# Fitting a nanobody to a PqqD family chaperone

How can a protein grip a surface that mixes oily side chains with exposed polar groups? It has to cover the former closely while giving the latter hydrogen-bond partners to replace the water they lose. That is the problem posed by this site on a lasso peptide biosynthesis PqqD family chaperone from Micromonospora ureilytica, where helices meet a strand and neighbouring loops. All structures and binding outcomes here are computed predictions, and none comes from an assay.

The target sequence: MTLSLRRDVVLNEVDDGLVLLDERTGRYWHLNGTAEQMLRELLAGHSPAETAHRLTAVPANDAPVDDEFRNRVTADVQAFVDGLVRAKLVTT

The starting nanobody: QVQLQESGGGLVQPGGSLRLSCAASGFTFSSYDMRWYRQAPGEEREFVAFINKWGFDINYADSVKGRFTISRDNGKNTLYLQMNSLKPEDTAVYFCVASGDFDDFSWGQGTQVTVSS

Residues are numbered sequentially along each chain, without an antibody numbering scheme. Each mutant is built from, and compared with, the best design so far, called the baseline. Replacements are always in the nanobody, mostly in its three binding loops, CDR1 to CDR3.

## 1. G100D

Should G100D be considered a downgrade from the baseline? Yes, a large predicted one. G100 in CDR3 has no steady contact with the target, yet with aspartate there the mutant finds no reliable binding pose. Lost contacts cannot explain this, but the loop may need glycine's small size or backbone freedom.

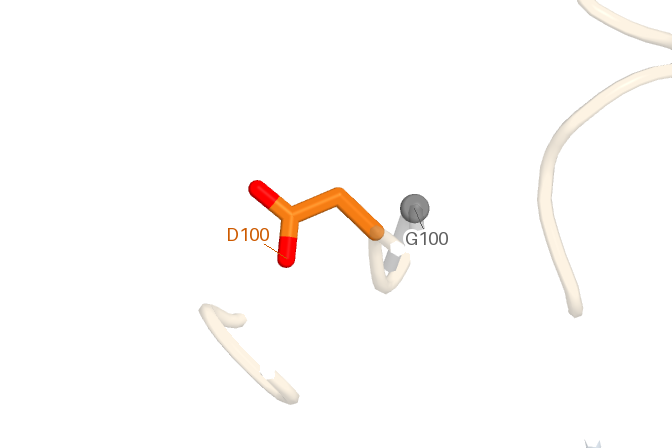
G100D is laid onto the earlier pose, with the old side chain gray and the new one orange; target residues, blue in these close-ups, are too distant to appear. In every panel, a dashed line is a polar contact in that particular model; a bond that most other predictions lack is treated as absent in the text.

## 2. F50Y

Is F50Y predicted to bind more strongly or more weakly? Much more weakly. F50 in CDR2 rests against the target's G33, and the mutant has no convincing pose. Tyrosine adds only a hydroxyl, which perhaps finds neither room nor a partner there.

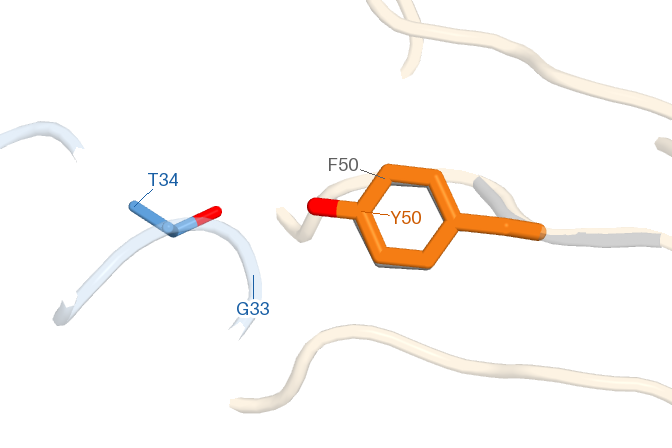
F50Y is laid onto the earlier pose, beside target G33 and T34.

## 3. D33E

What does D33E do to predicted affinity? It lowers it. D33 in CDR1 hydrogen-bonds to both the side chain and backbone of target T34, whereas the mutant cannot be placed with confidence. Glutamate keeps the charge, so its extra length is the likely problem.

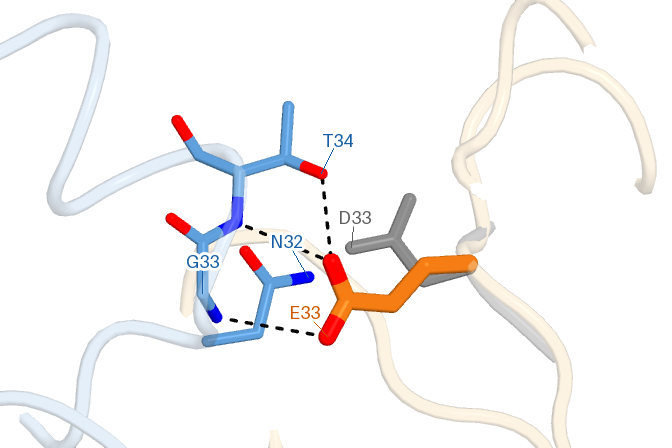
D33E is shown with target N32, G33 and T34.

## 4. R35L

Is R35L a step down? Yes, the prediction is far worse. R35, at the end of CDR1, hydrogen-bonds to target N32. Leucine cannot do that, and no dependable pose emerges, although the cause could also be a change in how the nanobody supports its own loops.

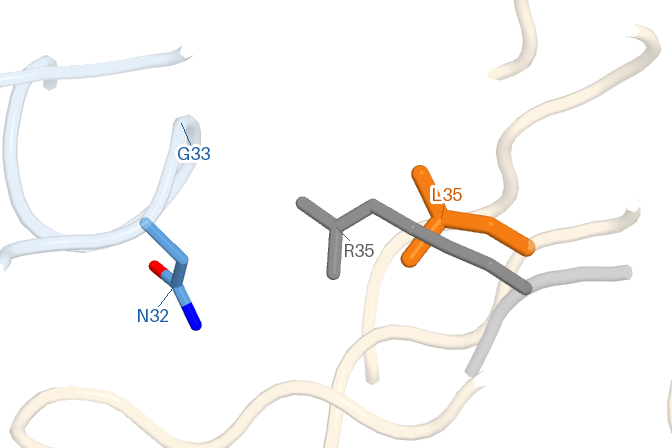
R35L is shown with target N32 and G33.

## 5. F56I

Does F56I make a stronger or weaker binder? Stronger, by prediction. In CDR2, F56 lies against target L55, T56 and F69. Isoleucine trades L55 for P59 and forms a backbone hydrogen bond with target A60, suggesting that a smaller residue lets the two loops settle together.

Elsewhere, binder D33 and S99 engage target N32, and binder W54 reaches target M38. The contacts made by binder F50 and R35 fade, so the arginine's hydrogen bond is evidently dispensable. F56I enters the baseline.

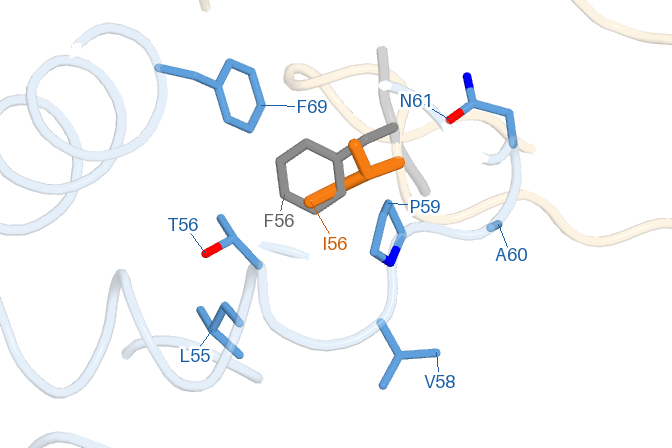
F56I is shown with target L55, T56, P59, A60 and F69.

## 6. F102Y and D104H

How do F102Y and D104H together affect predicted affinity? They lower it sharply. F102 in CDR3 nestles among target W29, L31, F80, G83 and L84. Tyrosine gains hydrogen bonds to the backbone of F80 and L84 but loses W29. Binder D104 only grazes target Y28 and H30, and histidine makes no lasting contact. A hydroxyl may suit the oily pocket poorly, though either replacement could be responsible.

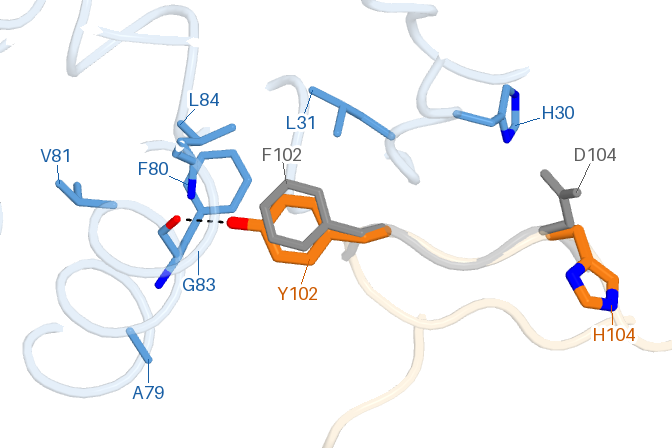
F102Y and D104H are shown with target H30, L31, F80, G83 and L84.

## 7. D101F

Should we count D101F as a downgrade? Yes, it is predicted to bind less well. D101 in CDR3 touches target A35 and F80. Phenylalanine keeps both and adds T34 and M38, while binder K53 gains a salt bridge to target D76. These richer contacts do not explain the decline.

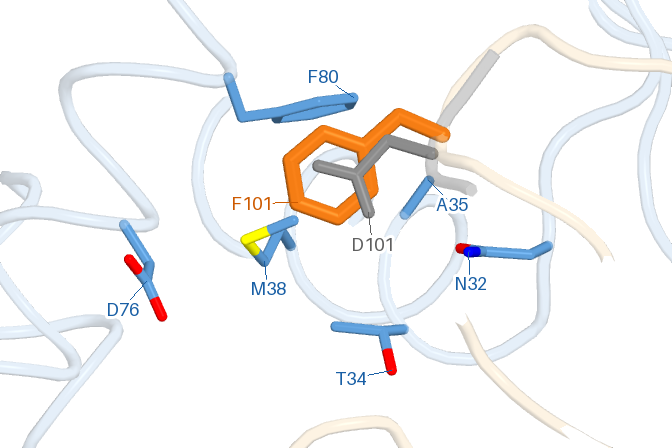
D101F is shown with target T34, A35, M38 and F80.

## 8. R35H and W54F

Is the mutant with R35H and W54F stronger or weaker? Weaker, in the prediction. Binder R35 now scarcely reaches the target, and histidine makes no steady contact. W54 in CDR2 spans target T34, M38, L55, F69, V73 and D76, and hydrogen-bonds to D76. Phenylalanine, smaller and lacking the ring NH, loses that bond along with M38, L55 and F69.

Several contacts with target N32 also disappear, although the K53–D76 salt bridge forms again. The smaller ring is a plausible cause, but it is not tested alone.

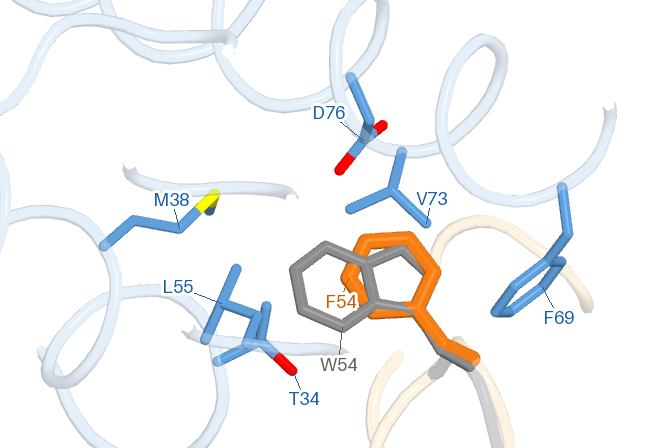
W54F is shown with target T34, M38, L55, F69, V73 and D76.

## 9. S99V

What happens to expected affinity with S99V? It falls. S99 in CDR3 hydrogen-bonds through its backbone to target N32. Valine keeps the bond and also presses against N32, which gains a bond from binder D101. The contacts leave the result unexplained, though a branched side chain might constrain the loop.

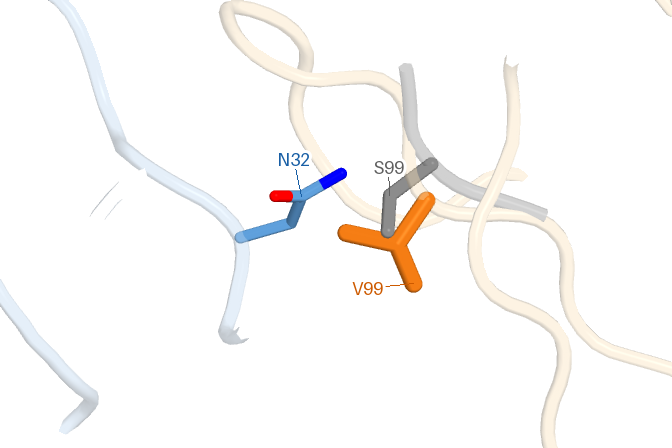
S99V is shown with target N32.

## 10. N52D and D104Y

Are N52D and D104Y a downgrade? Yes, a severe one by prediction. N52 in CDR2 only brushes target T34, and D104 in CDR3 sits at the fringe by target Y28 and H30, yet the mutant has no reliable pose. Either the new charge or the new bulk could be at fault.

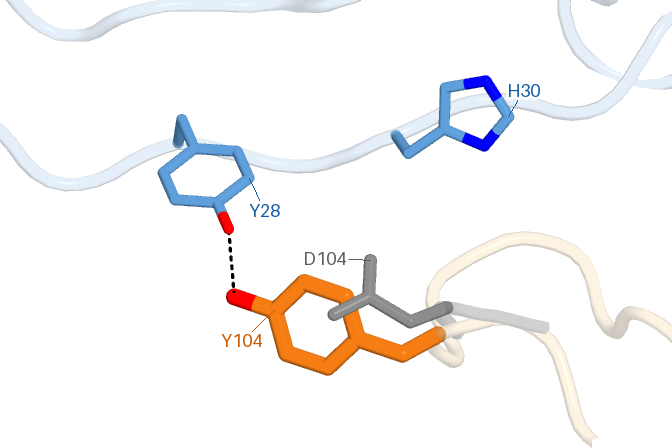
D104Y is shown with target Y28 and H30.

## 11. D57K

Does D57K strengthen or weaken predicted binding? It strengthens it. D57 in CDR2 hydrogen-bonds to target Q37, whereas lysine simply lies against it. That exchange does not obviously explain the gain, but a positive charge may better suit a target that is acidic overall. D57K joins the baseline.

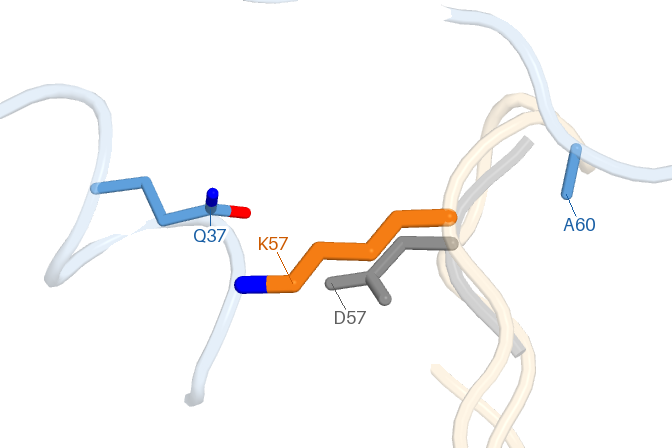
D57K is shown with target Q37 and A60.

## 12. K53N and D101L

What do K53N and D101L do to predicted affinity? They reduce it greatly. In CDR2, K53's packing against target T34 gives way to a hydrogen bond from asparagine. In CDR3, leucine keeps D101's backbone bond to target N32 and its contact with A35, and adds T34 and M38, but loses F80. Binder F102 also slips from target G83. A looser hold on that helix may matter, but the two replacements cannot be separated.

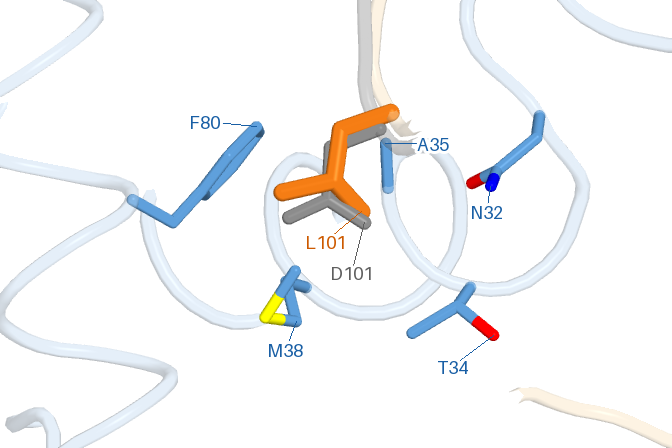
D101L is shown with target N32, T34, A35, M38 and F80.

## 13. I56N and F105R

Do I56N and F105R set the design back? No, they are a predicted upgrade. In CDR2, asparagine gives up isoleucine's contacts with target T56, P59 and F69 and its backbone bond to A60. It instead hydrogen-bonds to the backbone of L55 and V58 and packs against V58 and A60. In CDR3, F105 merely touches target D16, while arginine adds a salt bridge and a bond to its backbone.

Binder S30 and N52 also gain bonds to target R72 and Q37, respectively. Both replacements offer polar partners to polar groups, so either could help, and both are carried forward.

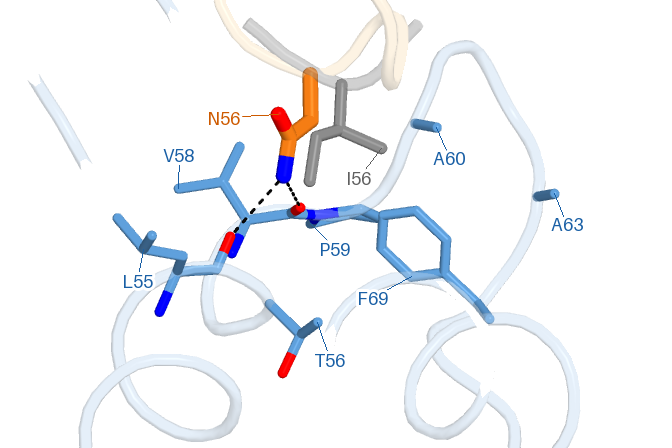
I56N is shown with target L55, T56, V58, P59, A60 and F69.

## 14. S30K, G55V and F102Y

Is the mutant with S30K, G55V and F102Y stronger or weaker? Far weaker, as modelled. In CDR1, S30's backbone bond to target R72 vanishes. In CDR2, G55 skims target A60 and N61, but valine makes no steady contact, and nearby N52 and N56 lose bonds. Y102 retains only target W29 and F80 from phenylalanine's pocket. Blame cannot be assigned, although both mutants carrying this tyrosine fare badly.

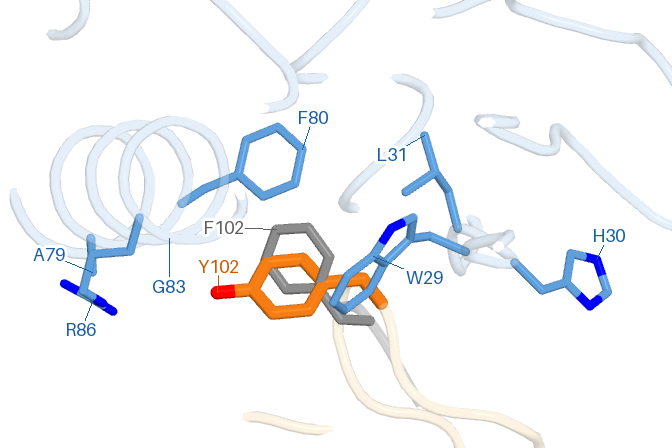
F102Y is shown with target W29, L31, F80 and G83.

## 15. D101F, D103G and R105E

How do D101F, D103G and R105E, all in CDR3, change predicted affinity? They raise it. F101 keeps the backbone bond to target N32 and extends its packing from A35 and F80 to T34 and M38. D103 hardly touches target H30, but glycine forms a backbone-to-backbone bond with it. E105 gives up all of arginine's contacts with target D16, and binder S30 loses its bond to target R72.

D101F alone was unfavorable in an earlier baseline, so context seems to matter. Perhaps glycine lets the loop accommodate the ring while pairing with the target's strand. All three replacements enter the baseline.

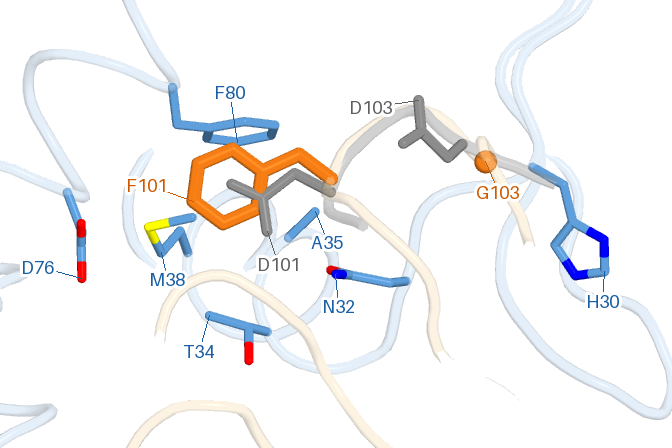
D101F and D103G are shown with target H30, N32, T34, A35, M38 and F80.

## 16. F102L

Should F102L be considered a downgrade? Yes, a large predicted one. Of F102's contacts with target W29, L31, F80, G83 and L84, leucine keeps only W29. Being hydrophobic is apparently not enough, and the pocket seems to need the ring's reach and flat shape.

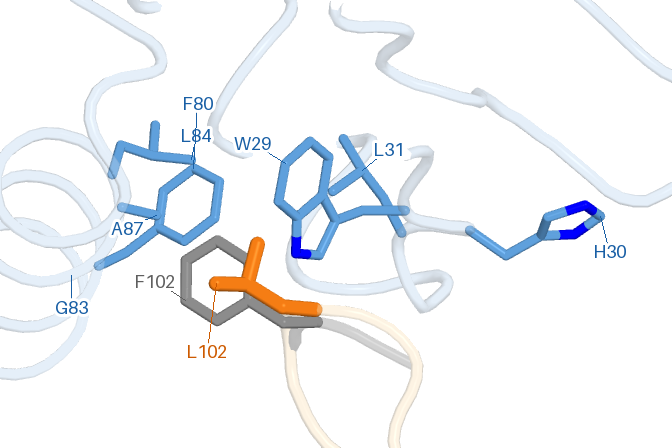
F102L is shown with target W29, L31, F80, G83 and L84.

## 17. W54S

Is W54S expected to bind more strongly or more weakly? Much more weakly. W54 covers the target's helical patch around M38, L55, F69 and V73 and hydrogen-bonds to D76. With serine no credible pose remains, probably because so small a side chain leaves the patch unfilled.

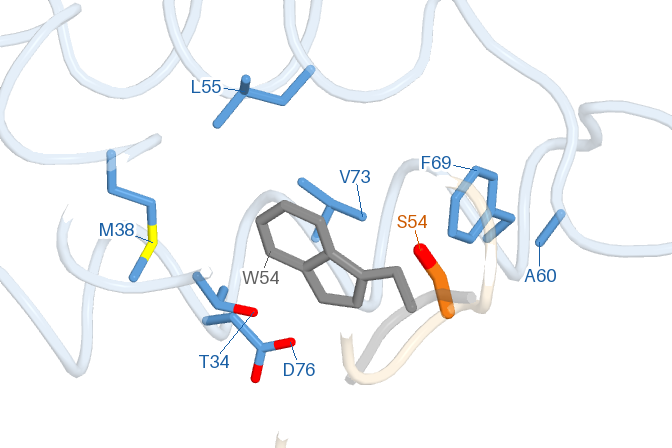
W54S is laid onto the earlier pose, with target T34, M38, L55, F69, V73 and D76.

## What this target wants

The best design is the mutant from trial 15, which differs from the start by F56N, D57K, D101F, D103G and F105E. It is predicted to bind far better than the starting nanobody, with a confidently modelled interface.

Its sequence: QVQLQESGGGLVQPGGSLRLSCAASGFTFSSYDMRWYRQAPGEEREFVAFINKWGNKINYADSVKGRFTISRDNGKNTLYLQMNSLKPEDTAVYFCVASGFFGDESWGQGTQVTVSS

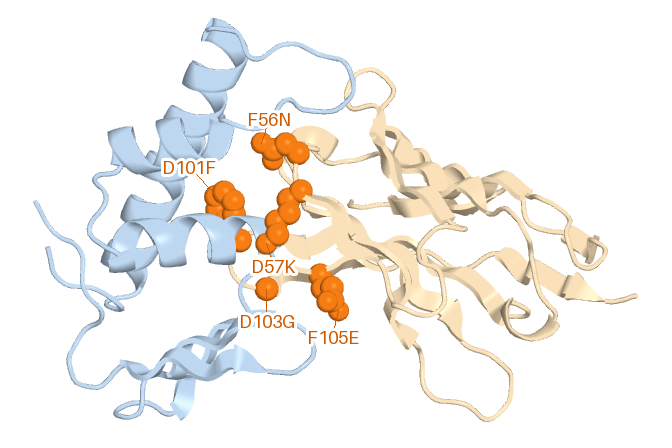
The final complex has the target in pale blue, the binder in pale orange, and side chains that differ from the start as orange spheres.

The predictions favor two aromatic anchors on the binder. W54 fills the target's helical patch and bonds to D76, while F102 occupies the pocket between target W29 and the helix bearing F80 and L84. Shrinking either anchor is disfavored, as are both mutants with tyrosine at 102.

Around these anchors, the predictions favor close polar fits. Binder D33 supplies a short acid for target T34, and the CDR3 backbone from S99 to G103 bonds to target N32 and H30. In CDR2, N56 meets exposed target backbone, K57 lies along target Q37, and K53 pairs with target D76. F101 is favored only in company with other replacements, and the best design needs no salt bridge from position 105.

The predictions argue against a longer acid at binder position 33, leucine at 35, a hydroxyl on F50, valine at 99 and aspartate at 100. They also caution against choosing a replacement only because it adds contacts, since several mutants gain contacts and still lose predicted affinity.